A loop histidine marks the site studied here on an amino acid racemase from Synergistales. Side chains from the first and third helices of an 87-residue minibinder gather around it in the starting design.

Target sequence: MKTIGLLGGLTWESTSEYYKIINEMTHEKMGRRHSASMLIGSFDFDPINQFMGKGQWEEITNEMTNMALKLENSGADCILICCNTLHKVAQDVSKALTKAHLINIIDVVAKEIIDKHVNTVGLLGSTFTMELPFYKEHLQKYGIHSIIPTSEERKFIMDTIENELGVGKINPKSREEFLKIINKLVQQGAEGIILGCTEIPLLLKQKDTLIPLFDSTYLHSQAAVTFSLS

Starting binder: DLEEALVEALELAQEAIEYYDRLIRALEGGDDDDDDDRRRRYKSMSSGDRFLAAYYRQRYAAARQLRRMLLQAISRRRMRRRDDDDQ

Computed backbone of the complex, before any changes:
Amino acid sequence: MKTIGLLGGLTWESTSEYYKIINEMTHEKMGRRHSASMLIGSFDFDPINQFMGKGQWEEITNEMTNMALKLENSGADCILICCNTLHKVAQDVSKALTKAHLINIIDVVAKEIIDKHVNTVGLLGSTFTMELPFYKEHLQKYGIHSIIPTSEERKFIMDTIENELGVGKINPKSREEFLKIINKLVQQGAEGIILGCTEIPLLLKQKDTLIPLFDSTYLHSQAAVTFSLS
Amino acid sequence: DLEEALVEALELAQEAIEYYDRLIRALEGGDDDDDDDRRRRYKSMSSGDRFLAAYYRQRYAAARQLRRMLLQAISRRRMRRRDDDDQ
């Protein structure tokens, strides 16, 4: 069993979801009392959040790289950034590693999209994930076209993530609004939807829609377990 | 009813997509091949096999377009029902 390194605290709630999913999948595949071999570097989120708000991506890269190297030196065989948004710096972090493999969430999601024979997807997530070019450009390397909701819809999505889902509130009216947004993306050509944060699957389940949902956190965790047990 | 027929057609479109993908892979190679490997294999194929691969790719593309159209039709129908229920 190879050791999984998590760059976490981004937020801690998202990292606990990774921890739960990875351990559940490891137990399911191995049986008995197996759990995952893991190292977790958990950031204080506030300084990272301040850097993001100021657009200080070089500072974020330095912090993430320093922690990634600590995990690598401690025996992590792979590294996961437990946040879609912070994959903006993933390539730079990956270049600094000499032994461990960074499992890029966008690579994992793209491969599942291709496996489902999908060409165009809607992208839901944080404001930065939806609006910055890094996610779209990375998907385009796979021939995948992504589209995002309108500005007003993106604000609603981010507000729901922060003010409802992030504090454990599941509001059925918000689910209905998410489904309306998804239907509009389908009319624009989306053949599936990326759930680009850990919180959205708390509200929106595959049973709520016929549109394929690509749960980025689940797929990312699955890739880590597959790597660990290979 | 109409929605059930659309969902059934969507499933058939997905089956056709997978069928033609399997036929393309049997002639040209798998998903894990890079573009250079696929180009080499395609160039070494007989002209009949090249024509057949092109035909399967056309069918694959048509099936995907049908799937997209069916998703849009189902989505329009469900949006209309949600709006009516909100009234």

All structures and outcomes here are computed, not measured. Residues numbered above 100 belong to the target, and the rest to the binder. The starting design is the first running best, and substitutions carry forward only where stated.

Step 1 makes R67Y and Q72N in helix 3, where R67 hydrogen-bonds to the backbone of K116 and H117, and Q72 to that of V186 and Q187. Predicted binding falls far behind that of the running best. No reliable pose emerges, possibly because both backbone attachments are disturbed.

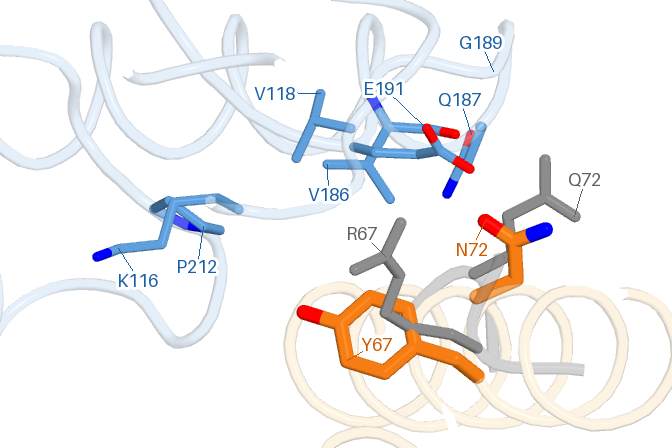
Q72N and R67Y near K116, V186 and Q187, with old side chains gray, new ones orange and target residues blue. Only one of the repeated predictions is pictured each time, with dashes for its possible hydrogen bonds; the text counts only contacts that most of the models share.

Step 2 combines Y60L, L71Y and R76T. Y60 hydrogen-bonds to H117 and R76 to Q187, while L71 grazes V186, E191 and I211. Computed affinity stays near the baseline of the running best. L60 keeps only packing against H117, T76 still bonds to Q187, and Y71 rests on E191, I211 and P212, so gains may offset losses.

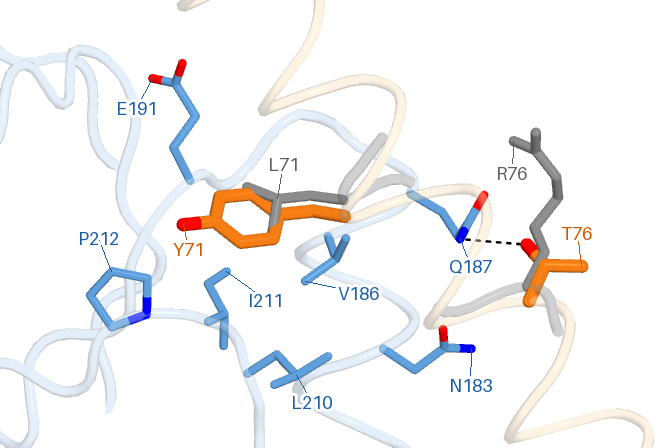
L71Y and R76T near Q187, E191, I211 and P212.

Step 3 introduces I17K and R68F, where I17 of helix 1 lies against H117 and R68 forms a salt bridge with E191. Following these substitutions, the binder is expected to bind far more weakly. Its placement is uncertain; losing either the nonpolar contact or the charge pair could be responsible.

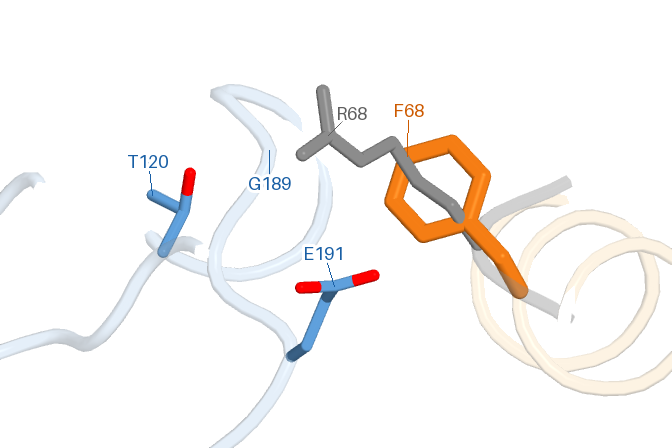
R68F near T120, G189 and E191.

Step 4 tests R64F, R68Y and D83S. R64 hydrogen-bonds to N119 and the H117 backbone, R68 pairs with E191, and D83 brushes K180. In predicted binding, the variant is far inferior to the running best. It has no dependable pose, and aromatic rings probably replace the arginines poorly beside these polar loops.

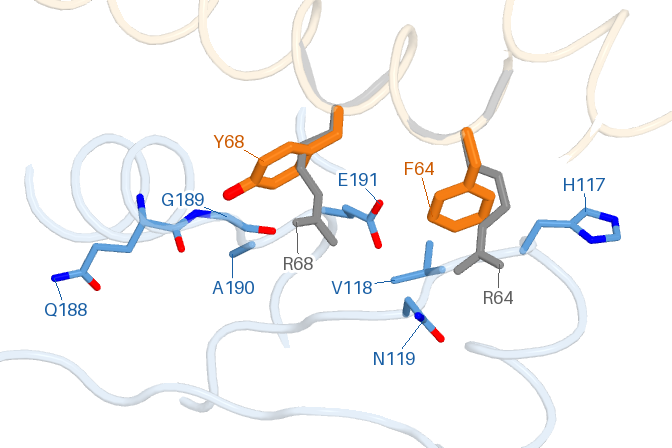
R64F and R68Y laid onto the earlier pose, near H117, N119 and E191.

Step 5 makes R67H, S75L and D83L. R67 holds the backbone of K116 and H117, S75 hydrogen-bonds to N183 and Q187, and D83 skims K180. Modelled binding trails the running best by a wide margin. The complex is unresolved, but histidine may be too short, or leucine too bulky.

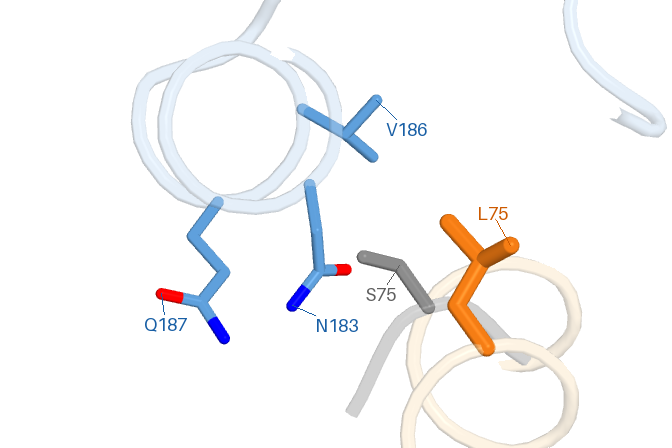
S75L near N183, V186 and Q187.

Step 6 brings Y60M, R64H and I74P, altering two partners of H117 and an isoleucine resting on L210. Relative to the running best, computed affinity drops sharply. No trustworthy pose results; proline plausibly distorts helix 3, although its effect is not isolated.

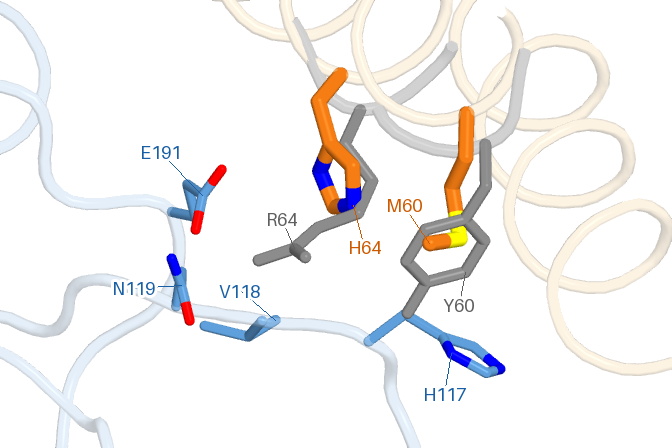
R64H and Y60M laid onto the earlier pose, near H117 and N119.

Step 7 combines D33Y, L71Y and D83E. Loop residue D33 has no stable partner, L71 grazes V186, E191 and I211, and D83 brushes K180. Afterwards the binder is predicted to bind far more strongly, and all three substitutions carry forward. Y33 lies against K111 and I114 and hydrogen-bonds to D115, Y71 covers E191 and I211, and E83 makes no lasting contact. Because L71Y also appears in the neutral step 2, the new patch reached by Y33 is the likelier source.

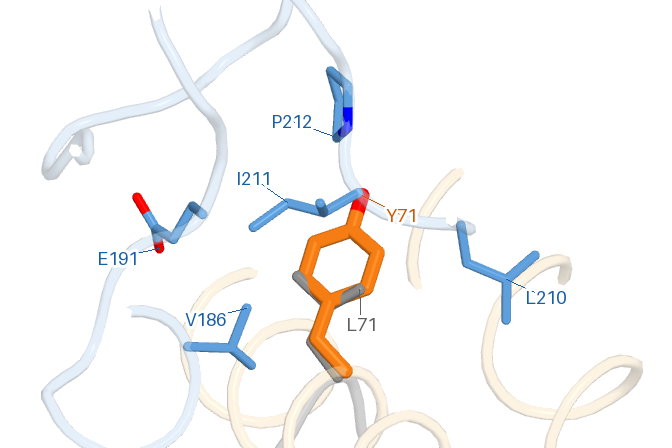
L71Y near E191, L210, I211 and P212.

Step 8 applies R67Q and Q72G to the residues that bond to the target backbone at K116 and H117, and at V186 and Q187. The variant is computed to be a much poorer binder than the running best. It cannot be placed reliably, perhaps because neither replacement spans the gap.

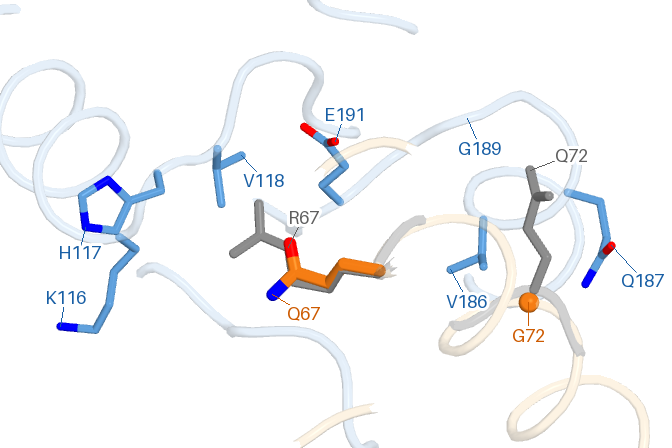
Q72G and R67Q laid onto the earlier pose, near K116, H117, V186 and Q187.

Step 9 pairs R68H with the reversion Y71L. Both old residues contact E191, and Y71 also meets I211. Predicted binding lags far behind that of the running best. The pose is uncertain, but a mostly uncharged histidine and a smaller leucine would both loosen the hold around E191.

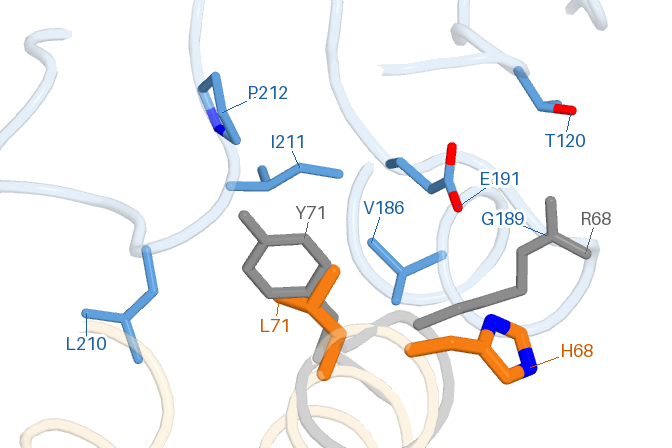
Y71L and R68H near G189, E191 and I211.

Step 10 makes Q14H, I17S and R64Q. Q14 skims K116 and H117, I17 leans on H117, and R64 contacts H117 and N119 and now pairs with E191. Against the running best, modelled affinity falls steeply. No credible pose remains, possibly reflecting lost packing and lost charge together.

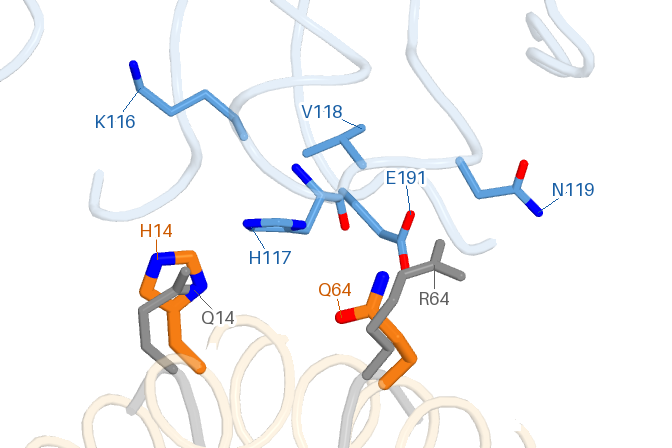
R64Q and Q14H laid onto the earlier pose, near K116, H117, N119 and E191.

Step 11 introduces E18D, Y33A and R82E. E18 grazes H117, Y33 engages K111, I114 and D115, and R82 forms a salt bridge with E176. With these substitutions, the binder is expected to bind more weakly. D18 remains marginal, A33 loses the patch, and E82 only brushes K180. Removing the ring and reversing the charge near E176 may both contribute.

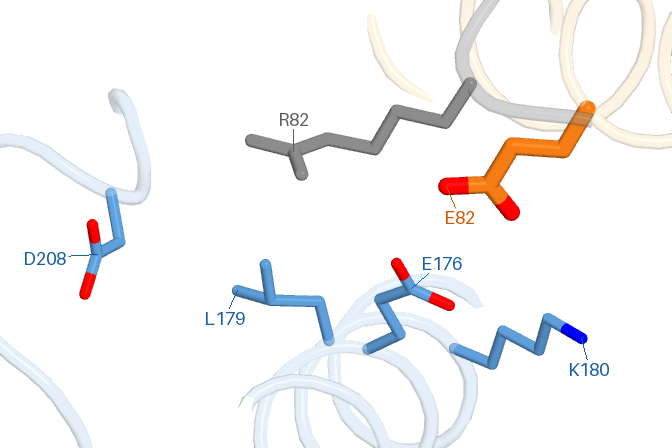
R82E near E176, L179 and K180.

Step 12 tests R64A and I74L, where R64 reaches H117, N119 and E191, and I74 sits on L210. In predicted binding, the variant is inferior to the running best. L74 keeps the L210 contact, but A64 scarcely reaches E191 and Y60 leaves H117. A new salt bridge from R67 to E191 apparently does not make up for this.

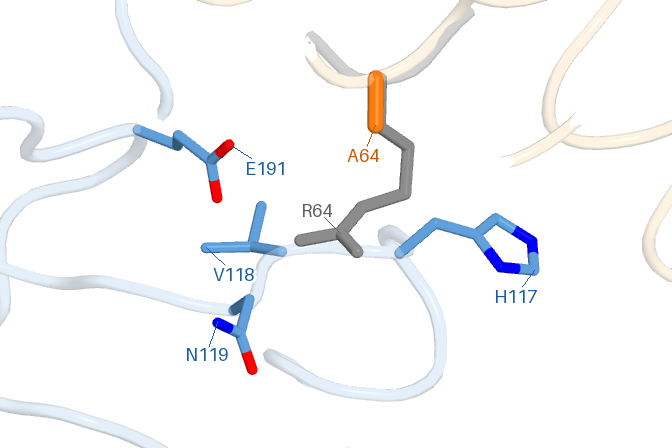
R64A near H117, N119 and E191.

Step 13 makes D32S and Q72A. D32 lightly touches I114, whereas Q72 both packs against and bonds to V186 and Q187. Computed binding falls far short of the running best. S32 has no stable partner and A72 hardly meets the target, suggesting that position 72 needs a larger side chain.

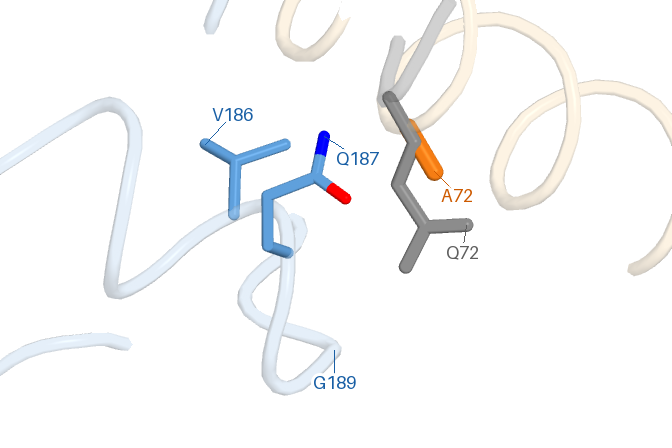
Q72A near V186, Q187 and G189.

Step 14 combines Q14Y and S75N, where Q14 skims K116 and H117, and S75 hydrogen-bonds to N183. With the running best as baseline, the pair greatly lowers predicted affinity. Y14 grazes P212, N75 presses on N183 without the hydrogen bond, and Y71 loses E191. Crowding at position 75 is plausible, as with leucine earlier.

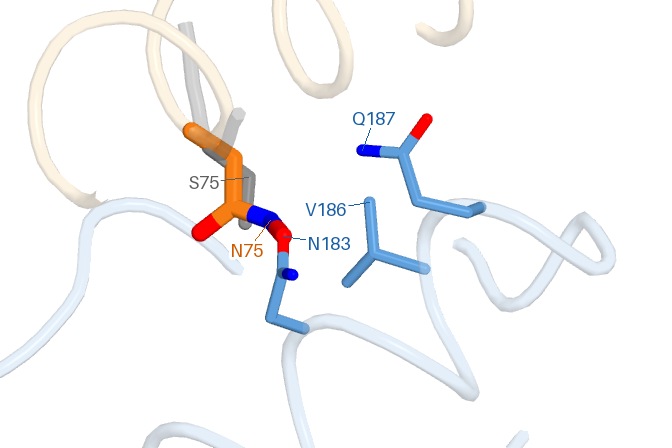
S75N near N183, V186 and Q187.

Step 15 introduces D21A and D35L. D21 lies against H117, while D35 in helix 2 has no lasting contact. Following these substitutions, the binder is predicted to bind more strongly, and both are kept. A21 just reaches H117, L35 brushes K141, Y142 and G143, and R76 regains packing on Q187. These light contacts do not clearly explain the gain.

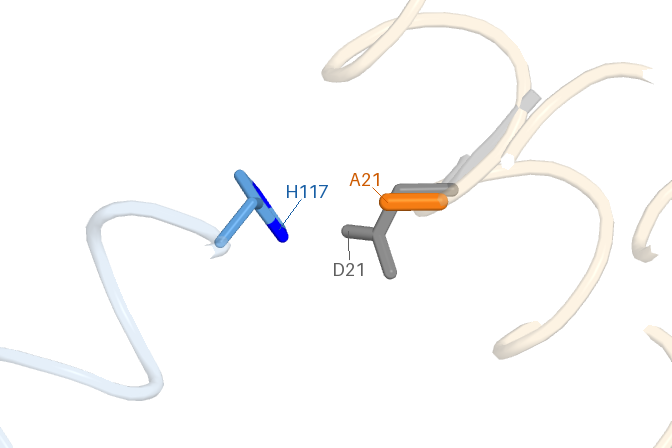
D21A beside H117.

Step 16 makes Q14D, D32L and M79L. Q14 grazes K116 and H117, D32 grazes I114, and M79 spreads over L179, K180 and N183. In modelled binding, the variant ranks below the running best. D14 and L32 find no steady partners, and L79 keeps K180 and N183 but loses L179. Small losses may add up, though the cause is unclear.

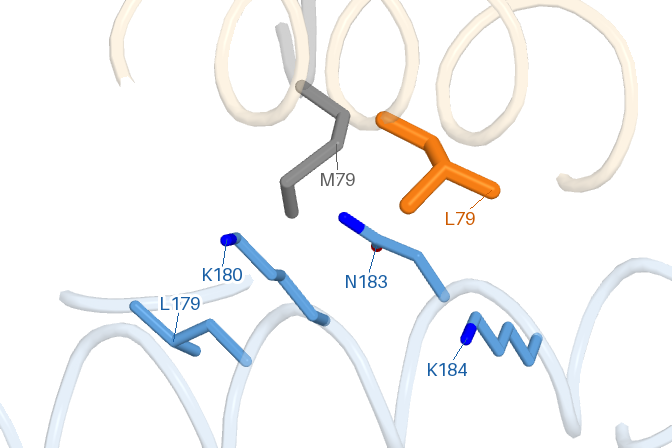
M79L near L179, K180 and N183.

Step 17 combines Q72F, S75G and M79I. Q72 bonds to V186 and Q187, S75 bonds to N183, and M79 covers L179, K180 and N183. Predicted binding surpasses that of the running best, and all three are retained. F72 lies across N183 and Q187, G75 scarcely meets N183, and I79 rests on K180 and N183. R68 gains a bond to the V186 backbone, R67 pairs with E191 and L10 reaches L210, while R64 and R76 lose hydrogen bonds. Glycine may let the helix settle while the ring supplies packing, but no substitution is isolated.

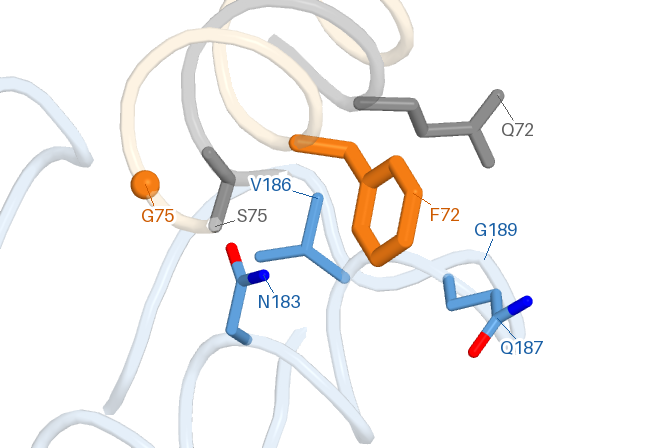
Q72F and S75G near N183, V186 and Q187.

The overall best design carries D21A, D33Y, D35L, L71Y, Q72F, S75G, M79I and D83E. It has a confidently modelled interface and is predicted to bind far better than the start.

Final binder: DLEEALVEALELAQEAIEYYARLIRALEGGDDYDLDDRRRRYKSMSSGDRFLAAYYRQRYAAARQLRRMLYFAIGRRRIRRREDDDQ

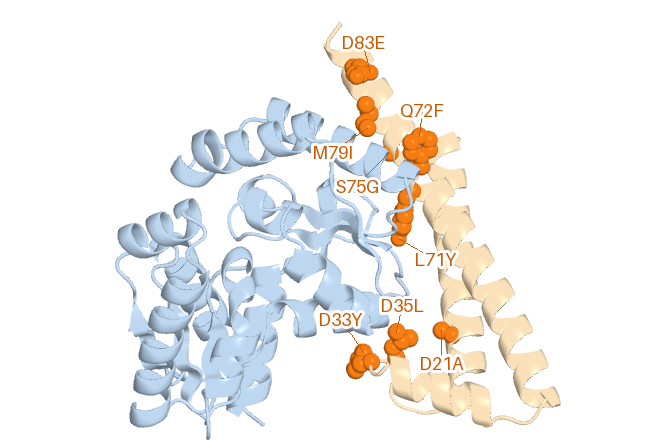
The final complex, with the target pale blue, the binder pale orange and side chains that differ from the start as orange spheres.

Since every step changes several residues, the preferences at single positions remain inferences. The predictions favor an unbroken helix 3 with arginines at 64, 67 and 68, whose length and charge suit E191 and the nearby target backbone. They favor ring or nonpolar packing around that core: Y71 and I74 on the loop from L210 to P212, F72 and I79 along the helix bearing N183, and I17 and Y60 against H117. A tyrosine at 33 extends the interface to K111, I114 and D115, offering both a ring and a hydrogen bond, with L35 on Y142 alongside. Position 72 appears to need bulk, and position 75 a residue as small as serine or glycine. The predictions disfavor designs that replace the central arginines, shorten 33 or 72, enlarge 75, make 17 polar or put proline in helix 3.